Side-chain choices in a nanobody designed against a FecR domain protein

The target, from a betaproteobacterial FecR domain-containing protein: MTTRRDWLLAASVLPLARAGALLASGTVEKGVYRVRGDVRVNGRPAVPGMDVKAGDVVATGPDGEAVFVVYRDAFLVRANSRVEMQGTAGALLVTGLRLATGAILSVFPPGERKTIRTATATIGIRGTGVYVEAEPARTYVCTCYGEADLEPADDPAERETVRTVHHDEPRYVMAKGMPQMIMKAPVVNHTDAELTLLESLVGREPAFAGKGYKSY

The starting binder, a nanobody (VHH): QVQLQESGGGLVQAGGSLRLSCAASGTLSDNYDMGWYRQAPGKEREFVATIFDGNITVYADSVKGRFTISRDNAKNTVYLQMNSLKPEDTAVYYCAVSNDGGLVLSGSADYWGQGTQVTVSS

The two are predicted to dock like this:
């Protein structure tokens, strides 16, 4: 009986509750969280739970909107958008994205460098919530919190670094031919509640949380 | 077509509590969000709280820690428990619903209730 008791005690090691760890506090492990309207990943209709990874293309039609998680990053993609996820194809980590058209709200963990590229801008990101709208002649960038290096694609020497805590320094980054390539902009088209959802999906809070800022 | 029926508003002294309810009926999709907005006199409508699938909750910073949103899926009903009420919480509280994957976060929703008045006296 001694050997059976020792064997039974060793066999009493239960596997940890994986489901509880994956769903604790409302975090989403990965993939598409929400889809409205026409949303496609690599040309296929998106559904909740679908994987999104480096090398993938997310596209939205006029009625499309999507929320998805890639590892520790979360994204809200607006209608009429085309987003190319960048990094080693199939990798868990993305290194950035290219926003060809439309708009995206993104949250990234502290201490990681990411790059967002548009037709008119390269945006170097550190530990931010960031909202980007891409138009052919200009890019709207709100660094909602954190740090961003804004670089006009047509004149990289005109770069500007912004450091923010709560939507302090929104900018337009212009196409060539402008006397001033980076211009002040208003806060538009995104909210603190949206940022809070995205951060909560990855187990975080926005940097402005609990600091008494007027809500957007 | 979704109908929203709010209840639980009223007059309460500062430091008190109220519980709001909103029952949704009609053509609801399999995946819909419910939430609360409020509007004080002379101010714009502002976000209060939303509850999503998987019990994910989002609160406005001004109410976090004092208000709790919850949901009874069997009744398609959302609740807002409001504790430690302040005079600045005085507003009309609107229930909001978005169907078909829409988010109740951006200051818009597919359907709105008629509103219920909450008045917090000093």

The site combined a target strand bearing Tyr33, Arg34 and Arg36 with a helical surface bearing Ala193, Glu194, Thr196, Leu197, Ser200 and Leu201, bordered by loops. The binder met it with its three variable loops, CDR1 to CDR3, and part of its framework. Numbering is sequential along each chain and follows no antibody scheme. Nothing was measured; all structures and outcomes were computed predictions.

1. The first variant changed binder Asp33 to Ser in CDR1 and Ser106 to Pro in CDR3. Asp33 had formed a salt bridge with target Arg34, and Ser106 a hydrogen bond with target Glu194. The variant was predicted to engage the target about as tightly as the start, which remained the current lead. Pro106 rested against target Thr191, and the backbones of binder Asn31 and Gly101 bonded to target Arg34, perhaps offsetting the lost polar contacts.

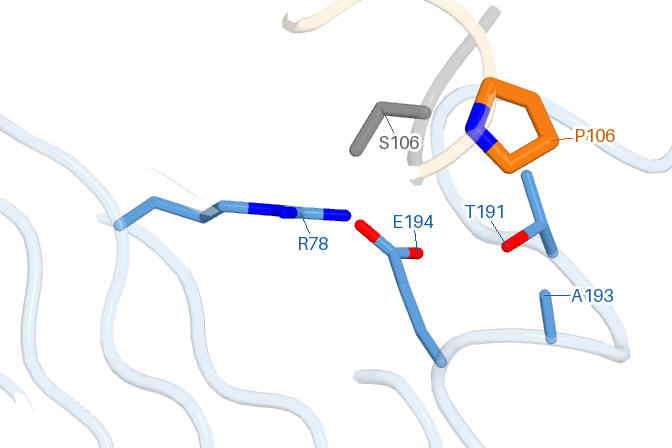
Binder Ser106 to Pro, with the old side chain gray, the new one orange, and target Arg78, Thr191, Ala193 and Glu194 blue. In every panel, a dashed line is a polar contact in that particular model; the description keeps to bonds found in a majority of the models.

2. Binder Asp53 to Asn in CDR2 was combined with Asn99 to Glu, Asp100 to Trp and Asp110 to Gln in CDR3. Asp110 had paired with target Arg36, while the others had only brushed the strand. With these in place, predicted binding fell sharply. No reliable pose emerged, though removing three aspartates near the target's arginines may have contributed.

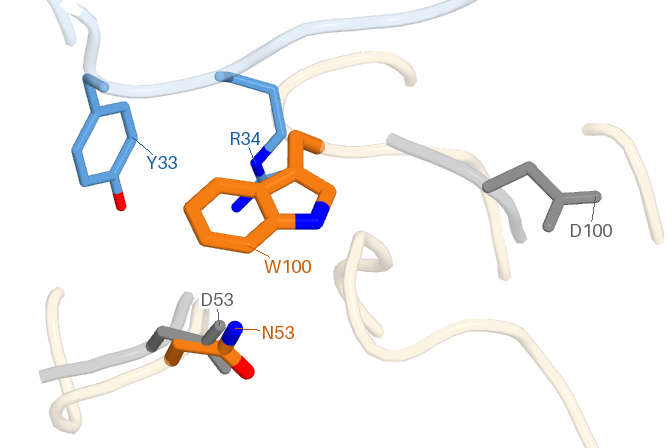
Binder Asp100 to Trp and Asp53 to Asn, overlaid on the lead's pose beside target Tyr33 and Arg34.

3. Next came binder Asp33 to Gly with three CDR3 substitutions: Gly101 to Ala, Gly102 to Leu and Leu103 to Ile. All four residues had touched target Arg34, Gly101 only faintly, and Leu103 had also met target Leu197. The computed verdict for binding was severe impairment. The binder shifted, placing Leu102 against target Arg34 and Val67 and Ile103 against target Arg36, and both original salt bridges to the arginines disappeared. Replacing two flexible glycines may have distorted the loop.

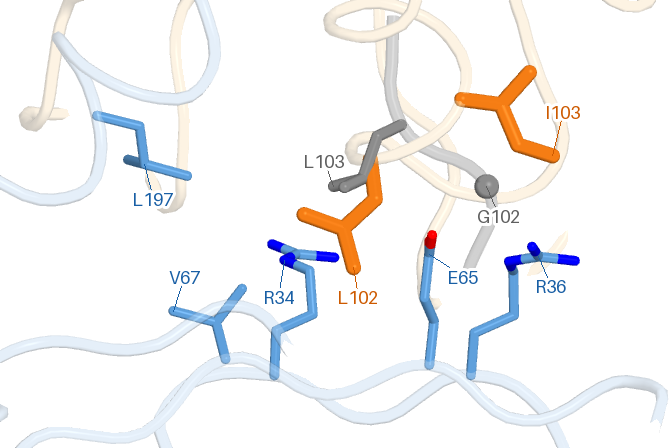
Binder Gly102 to Leu and Leu103 to Ile near target Arg34, Arg36 and Val67, with the earlier binder superimposed.

4. This variant changed binder Asn31 to Trp, Ile56 to Val, Val58 to Leu and Gly101 to Gln. In CDR2, Ile56 had lain against target Tyr33 and Val58 against target Ala193, Thr196 and Leu197; the other two had grazed the strand. The variant was modelled as binding far less tightly than the current lead. Its placement was too uncertain for contacts to explain why.

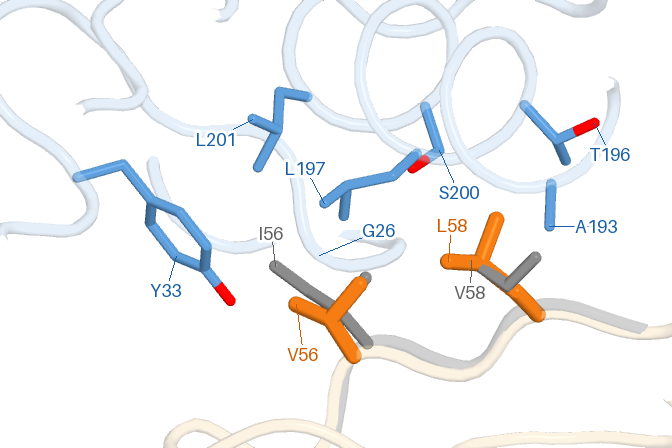
Binder Ile56 to Val and Val58 to Leu, overlaid on the lead's pose near target Tyr33, Thr196 and Leu197.

5. Binder Gly101 to Ala was then made alone, at a residue that had skimmed target Arg34, Val35 and Arg36. With alanine in place, expected binding dropped steeply. Ala101 pressed against target Arg34, the pose moved, and binder Leu103 lost that arginine. One methyl group was enough, suggesting that the position needed glycine's small size or backbone freedom. This could also have contributed to the previous two results.

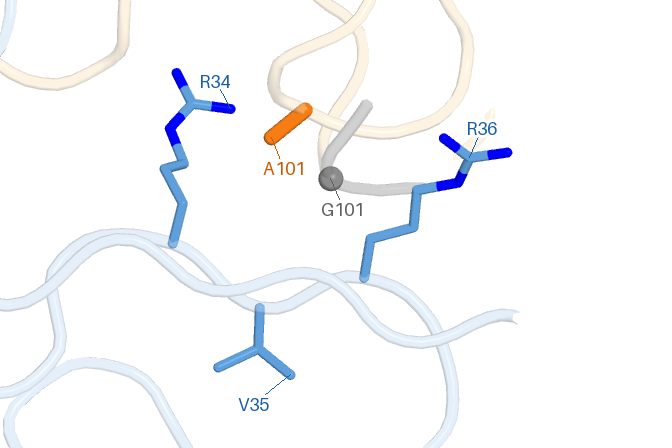
Binder Gly101 to Ala beside target Arg34, Val35 and Arg36.

6. In CDR2, binder Asn55 to Gly accompanied Val58 to Ile. Asn55 had made no lasting contact, whereas Val58 had sat on target Ala193, Thr196 and Leu197. The predicted verdict for binding was improvement, and this variant became the current lead. Ile58 touched target Thr196 and Leu197, while Gly55 stayed free of steady contacts. Isoleucine may have fitted the helix better, or glycine may have eased the loop's turn; the two effects were not separated.

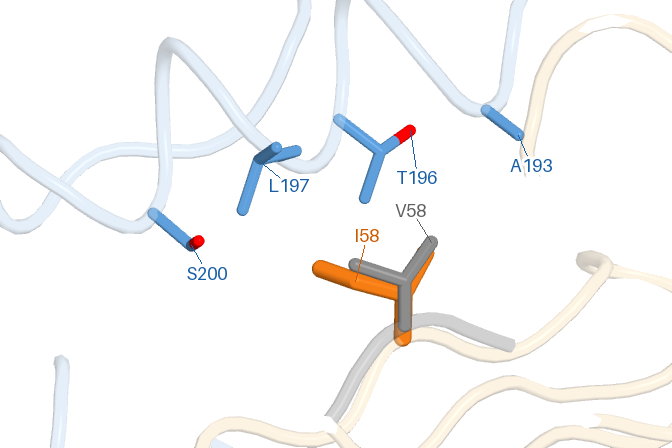
Binder Val58 to Ile among target Ala193, Thr196, Leu197 and Ser200.

7. Binder Asp100 to Ile altered a CDR3 residue in light contact with target Val35 and Arg36. The resulting binder was predicted to hold the target much less tightly than the current lead. In a shifted pose, Ile100 met target Tyr33, while target Arg36 lost its bonds to binder Asp110 and the Asn99 backbone. Despite touching little, the aspartate probably helped position the loop beside this positively charged strand.

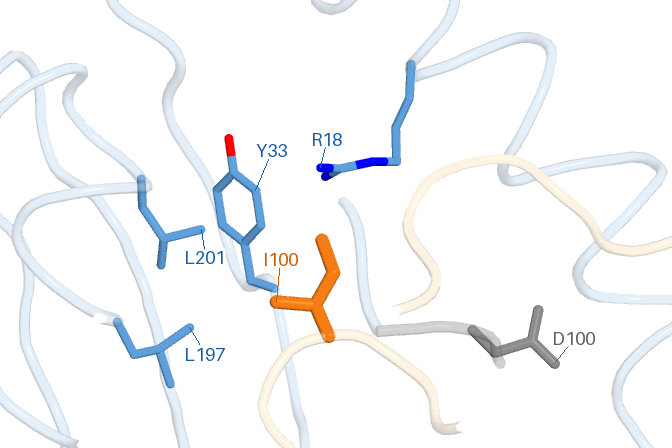
Binder Asp100 to Ile with target Tyr33, Leu197 and Leu201, the earlier binder superimposed.

8. Binder Asn31 to Ala, Phe52 to Ser, Gly101 to Asp and Ser106 to Asn came together. Phe52, in CDR2, had leaned on target Leu197; Gly101 had grazed the strand, Ser106 had grazed target Thr191 and Glu194, and Asn31 had lacked a steady partner. With all four in place, computed binding fell heavily. No dependable pose was found, but the loss of Gly101 was a plausible cause, given variant 5.

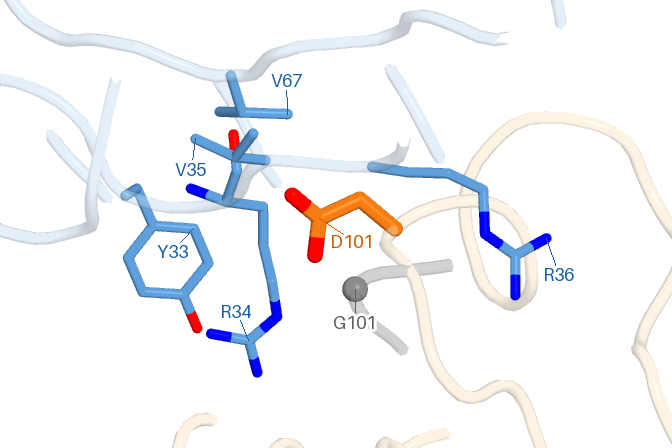
Binder Gly101 to Asp, overlaid on the lead's pose near target Arg34, Val35 and Arg36.

9. Binder Leu105 to Phe enlarged a CDR3 residue that had nestled against target Ala193, Glu194 and Leu197, its backbone bonded to target Thr191. The modelled verdict for binding was a large impairment. Phenylalanine kept the three helix contacts, but the binder moved, losing the Thr191 bond and the hold of framework Asp61 on target Ala209 and Gly210. New salt bridges to target Arg34 and Arg36 did not compensate. The ring was probably too bulky.

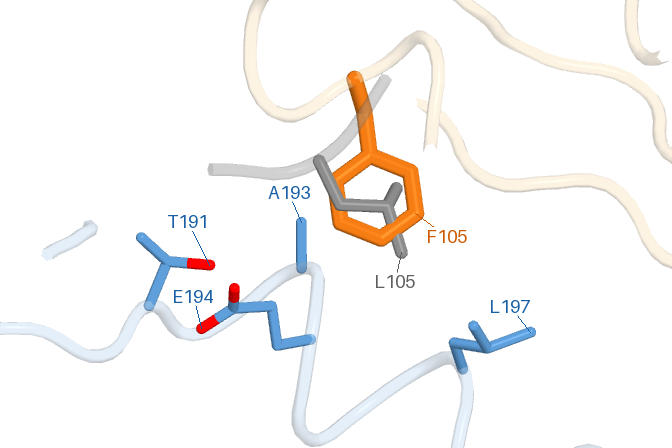
Binder Leu105 to Phe beside target Thr191, Ala193, Glu194 and Leu197.

10. Binder Ile58 to Gly was paired with Ser106 to Gln. Ile58 had covered target Thr196 and Leu197, and Ser106 had just reached target Thr191 and Glu194. This binder was expected to engage far more weakly than the current lead. It could not be placed with confidence, though stripping away a hydrophobic side chain at the helix was a likely cost.

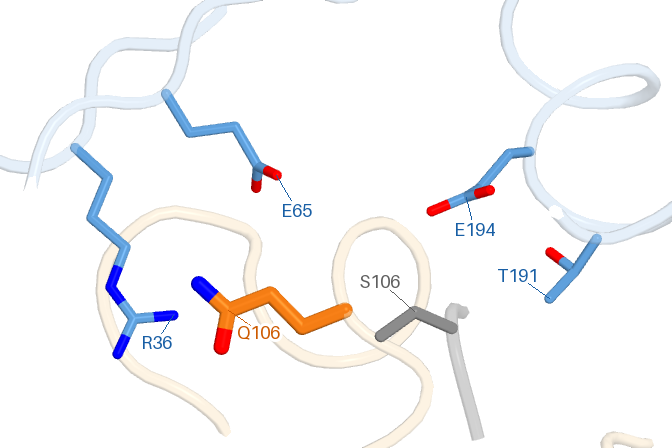
Binder Ser106 to Gln with target Arg36, Glu65, Thr191 and Glu194.

11. Binder Leu103 to Asp replaced a CDR3 side chain that had lain along target Arg34. With aspartate in place, predicted binding declined greatly, and no trustworthy pose remained. Although an acid can pair with arginine, this position apparently needed nonpolar contact, and partly burying a charge means giving up favorable interactions with water.

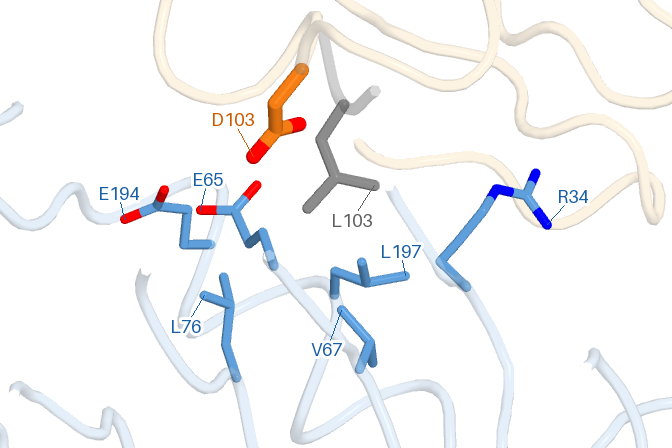
Binder Leu103 to Asp, overlaid on the lead's pose among target Arg34, Val67, Leu76, Glu194 and Leu197.

12. This variant carried binder Phe52 to Trp, Ile56 to Leu, Asp100 to Val and Gly101 to Asp. Phe52 had contacted target Leu197 and Ile56 target Tyr33, while the CDR3 pair had brushed the strand. The computed verdict for binding was major impairment. The pose was unresolved, but the single substitutions in variants 5 and 7 pointed to positions 100 and 101 as likely contributors.

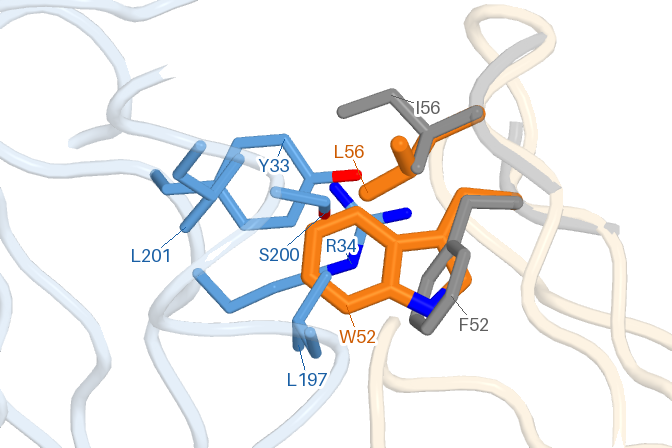
Binder Ile56 to Leu and Phe52 to Trp, overlaid on the lead's pose near target Tyr33, Arg34 and Leu197.

13. Binder Ile56 to Val, Tyr59 to Glu, Gly102 to Asp and Asp110 to Tyr followed. Ile56 had touched target Tyr33, Tyr59 had made no stable contact, and target Arg36 had grazed Gly102 and paired with Asp110. The variant was predicted to bind much less tightly than the current lead. It docked differently, with Val56 on target Ser200, Asp102 bridging target Arg34 and Arg36, and Tyr110 scarcely reaching the latter. The new salt bridges apparently could not replace the original arrangement.

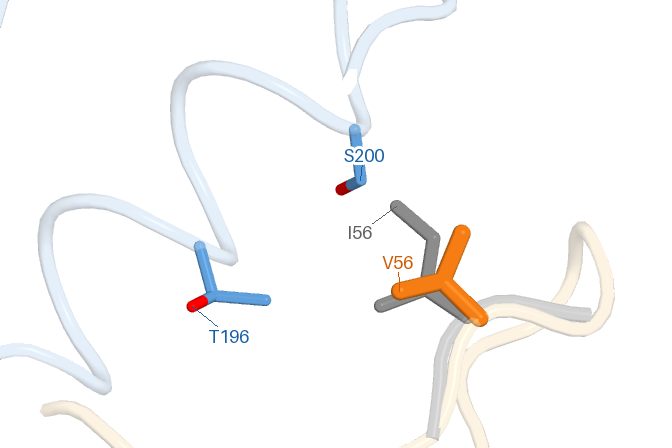
Binder Ile56 to Val near target Thr196 and Ser200, with the earlier binder superimposed.

14. Binder Ile58 to Thr altered only the CDR2 residue resting on target Thr196 and Leu197. With threonine in place, modelled binding fell a long way. Thr58 retained both partners, and binder Asp61 gained a bond to the backbone of target Gly212, so the contacts alone did not explain the drop. A smaller, more polar side chain presumably covered this patch less well.

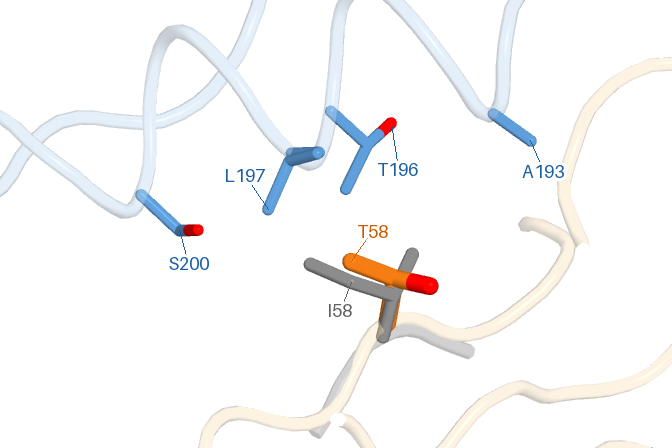
Binder Ile58 to Thr among target Ala193, Thr196, Leu197 and Ser200.

15. Binder Leu105 to Val shortened the CDR3 side chain that had met target Ala193, Glu194 and Leu197. The predicted verdict for binding was improvement, making this the current lead. Val105 lost target Leu197 but kept the other contacts, including the backbone bond to target Thr191. Binder Ser106 bonded to target Glu194, while target Arg34 gained contact with binder Phe52 and switched its salt bridge from binder Asp33 to Asp53. Together with variant 9, this suggested that less bulk let the loop settle better.

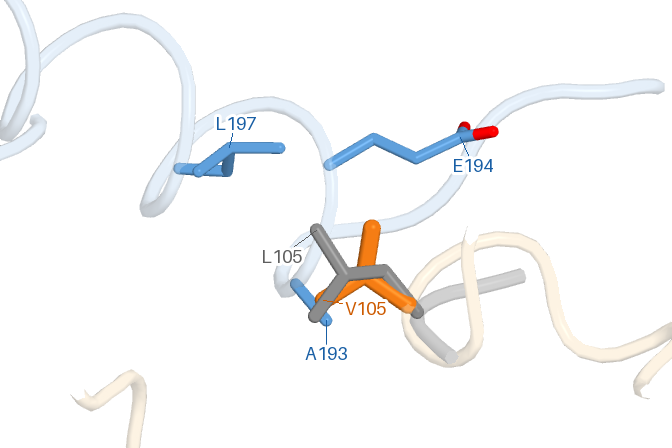
Binder Leu105 to Val beside target Ala193, Glu194 and Leu197.

16. Binder Phe52 to Ser and Ile56 to Arg in CDR2 came with Ser98 to Val and Ser108 to Asn in CDR3. Phe52 had touched target Tyr33, Arg34 and Leu197, and Ile56 target Glu29 and Tyr33; neither CDR3 serine had held a partner. The variant was predicted to engage more tightly than the current lead and replaced it. Arg56 formed a salt bridge with target Glu29, hydrogen-bonded to the target's Thr27 backbone and Ser200 backbone and side chain, and lay against target Gly26 and Leu201. Binder Leu103 and Val105 regained target Leu197, while the other new residues touched little or nothing. Arginine's reach and charge offered a likely explanation, although its contribution was not isolated.

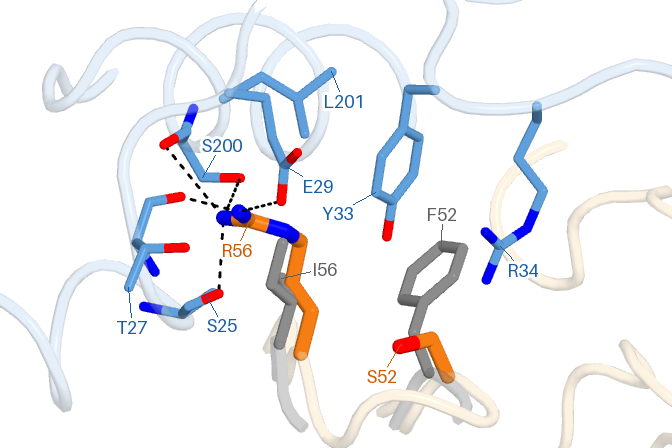
Binder Ile56 to Arg and Phe52 to Ser with target Thr27, Glu29, Tyr33, Arg34, Ser200 and Leu201.

17. Binder Arg56 to Ile and Val105 to Leu restored two starting residues. Arg56 had linked the target's Glu29 loop to its helix, and Val105 had contacted target Thr191, Ala193, Glu194 and Leu197. With both in place, predicted binding fell, and the current lead was kept. Ile56 touched only target Tyr33, and Leu105 lacked the backbone bond to target Thr191. Either loss could have mattered.

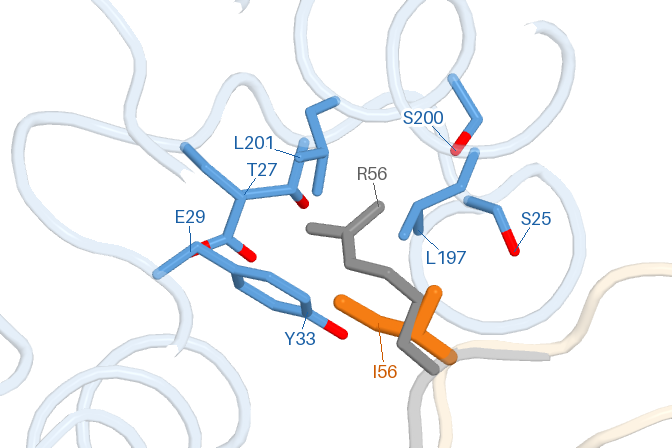
Binder Arg56 to Ile with target Thr27, Glu29, Tyr33 and Ser200.

The best design was variant 16, with a confidently modelled interface and far better predicted binding than the start. It carried Phe52 to Ser, Asn55 to Gly, Ile56 to Arg, Val58 to Ile, Ser98 to Val, Leu105 to Val and Ser108 to Asn.

Its sequence: QVQLQESGGGLVQAGGSLRLSCAASGTLSDNYDMGWYRQAPGKEREFVATISDGGRTIYADSVKGRFTISRDNAKNTVYLQMNSLKPEDTAVYYCAVVNDGGLVVSGNADYWGQGTQVTVSS

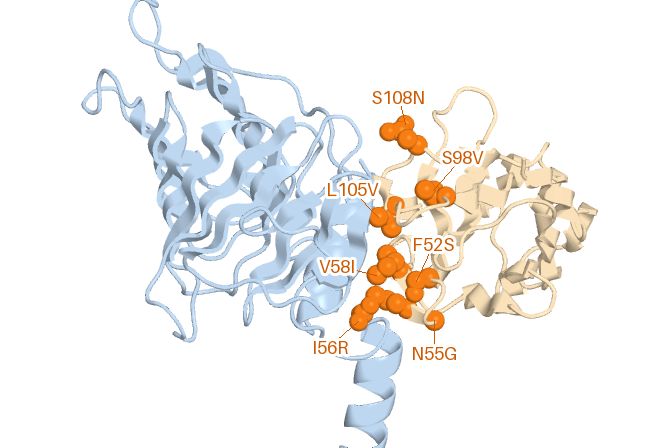
The final complex, with the target pale blue, the binder pale orange and side chains differing from the start as orange spheres.

Against this target's helix, the predictions favored carefully sized aliphatic side chains: isoleucine at binder position 58, leucine at 103 and the compact valine at 105, all converging on target Leu197. Around that patch they favored complementary charges, with binder Asp53 facing target Arg34, binder Asp110 facing target Arg36 and, on evidence from combined substitutions, binder Arg56 reaching target Glu29. Binder Ser106 bonded to target Glu194, and framework Phe47, Asp61 and Lys64, never varied, met target Ala193, Gly210 and Glu205 respectively.

The predictions also favored keeping binder Asp100 and Gly101, which probably shaped CDR3 despite making little contact. They argued against a small polar residue at 58, an acid at 103 and an aromatic ring at 105, and against extra salt bridges gained at the price of displacing the binder.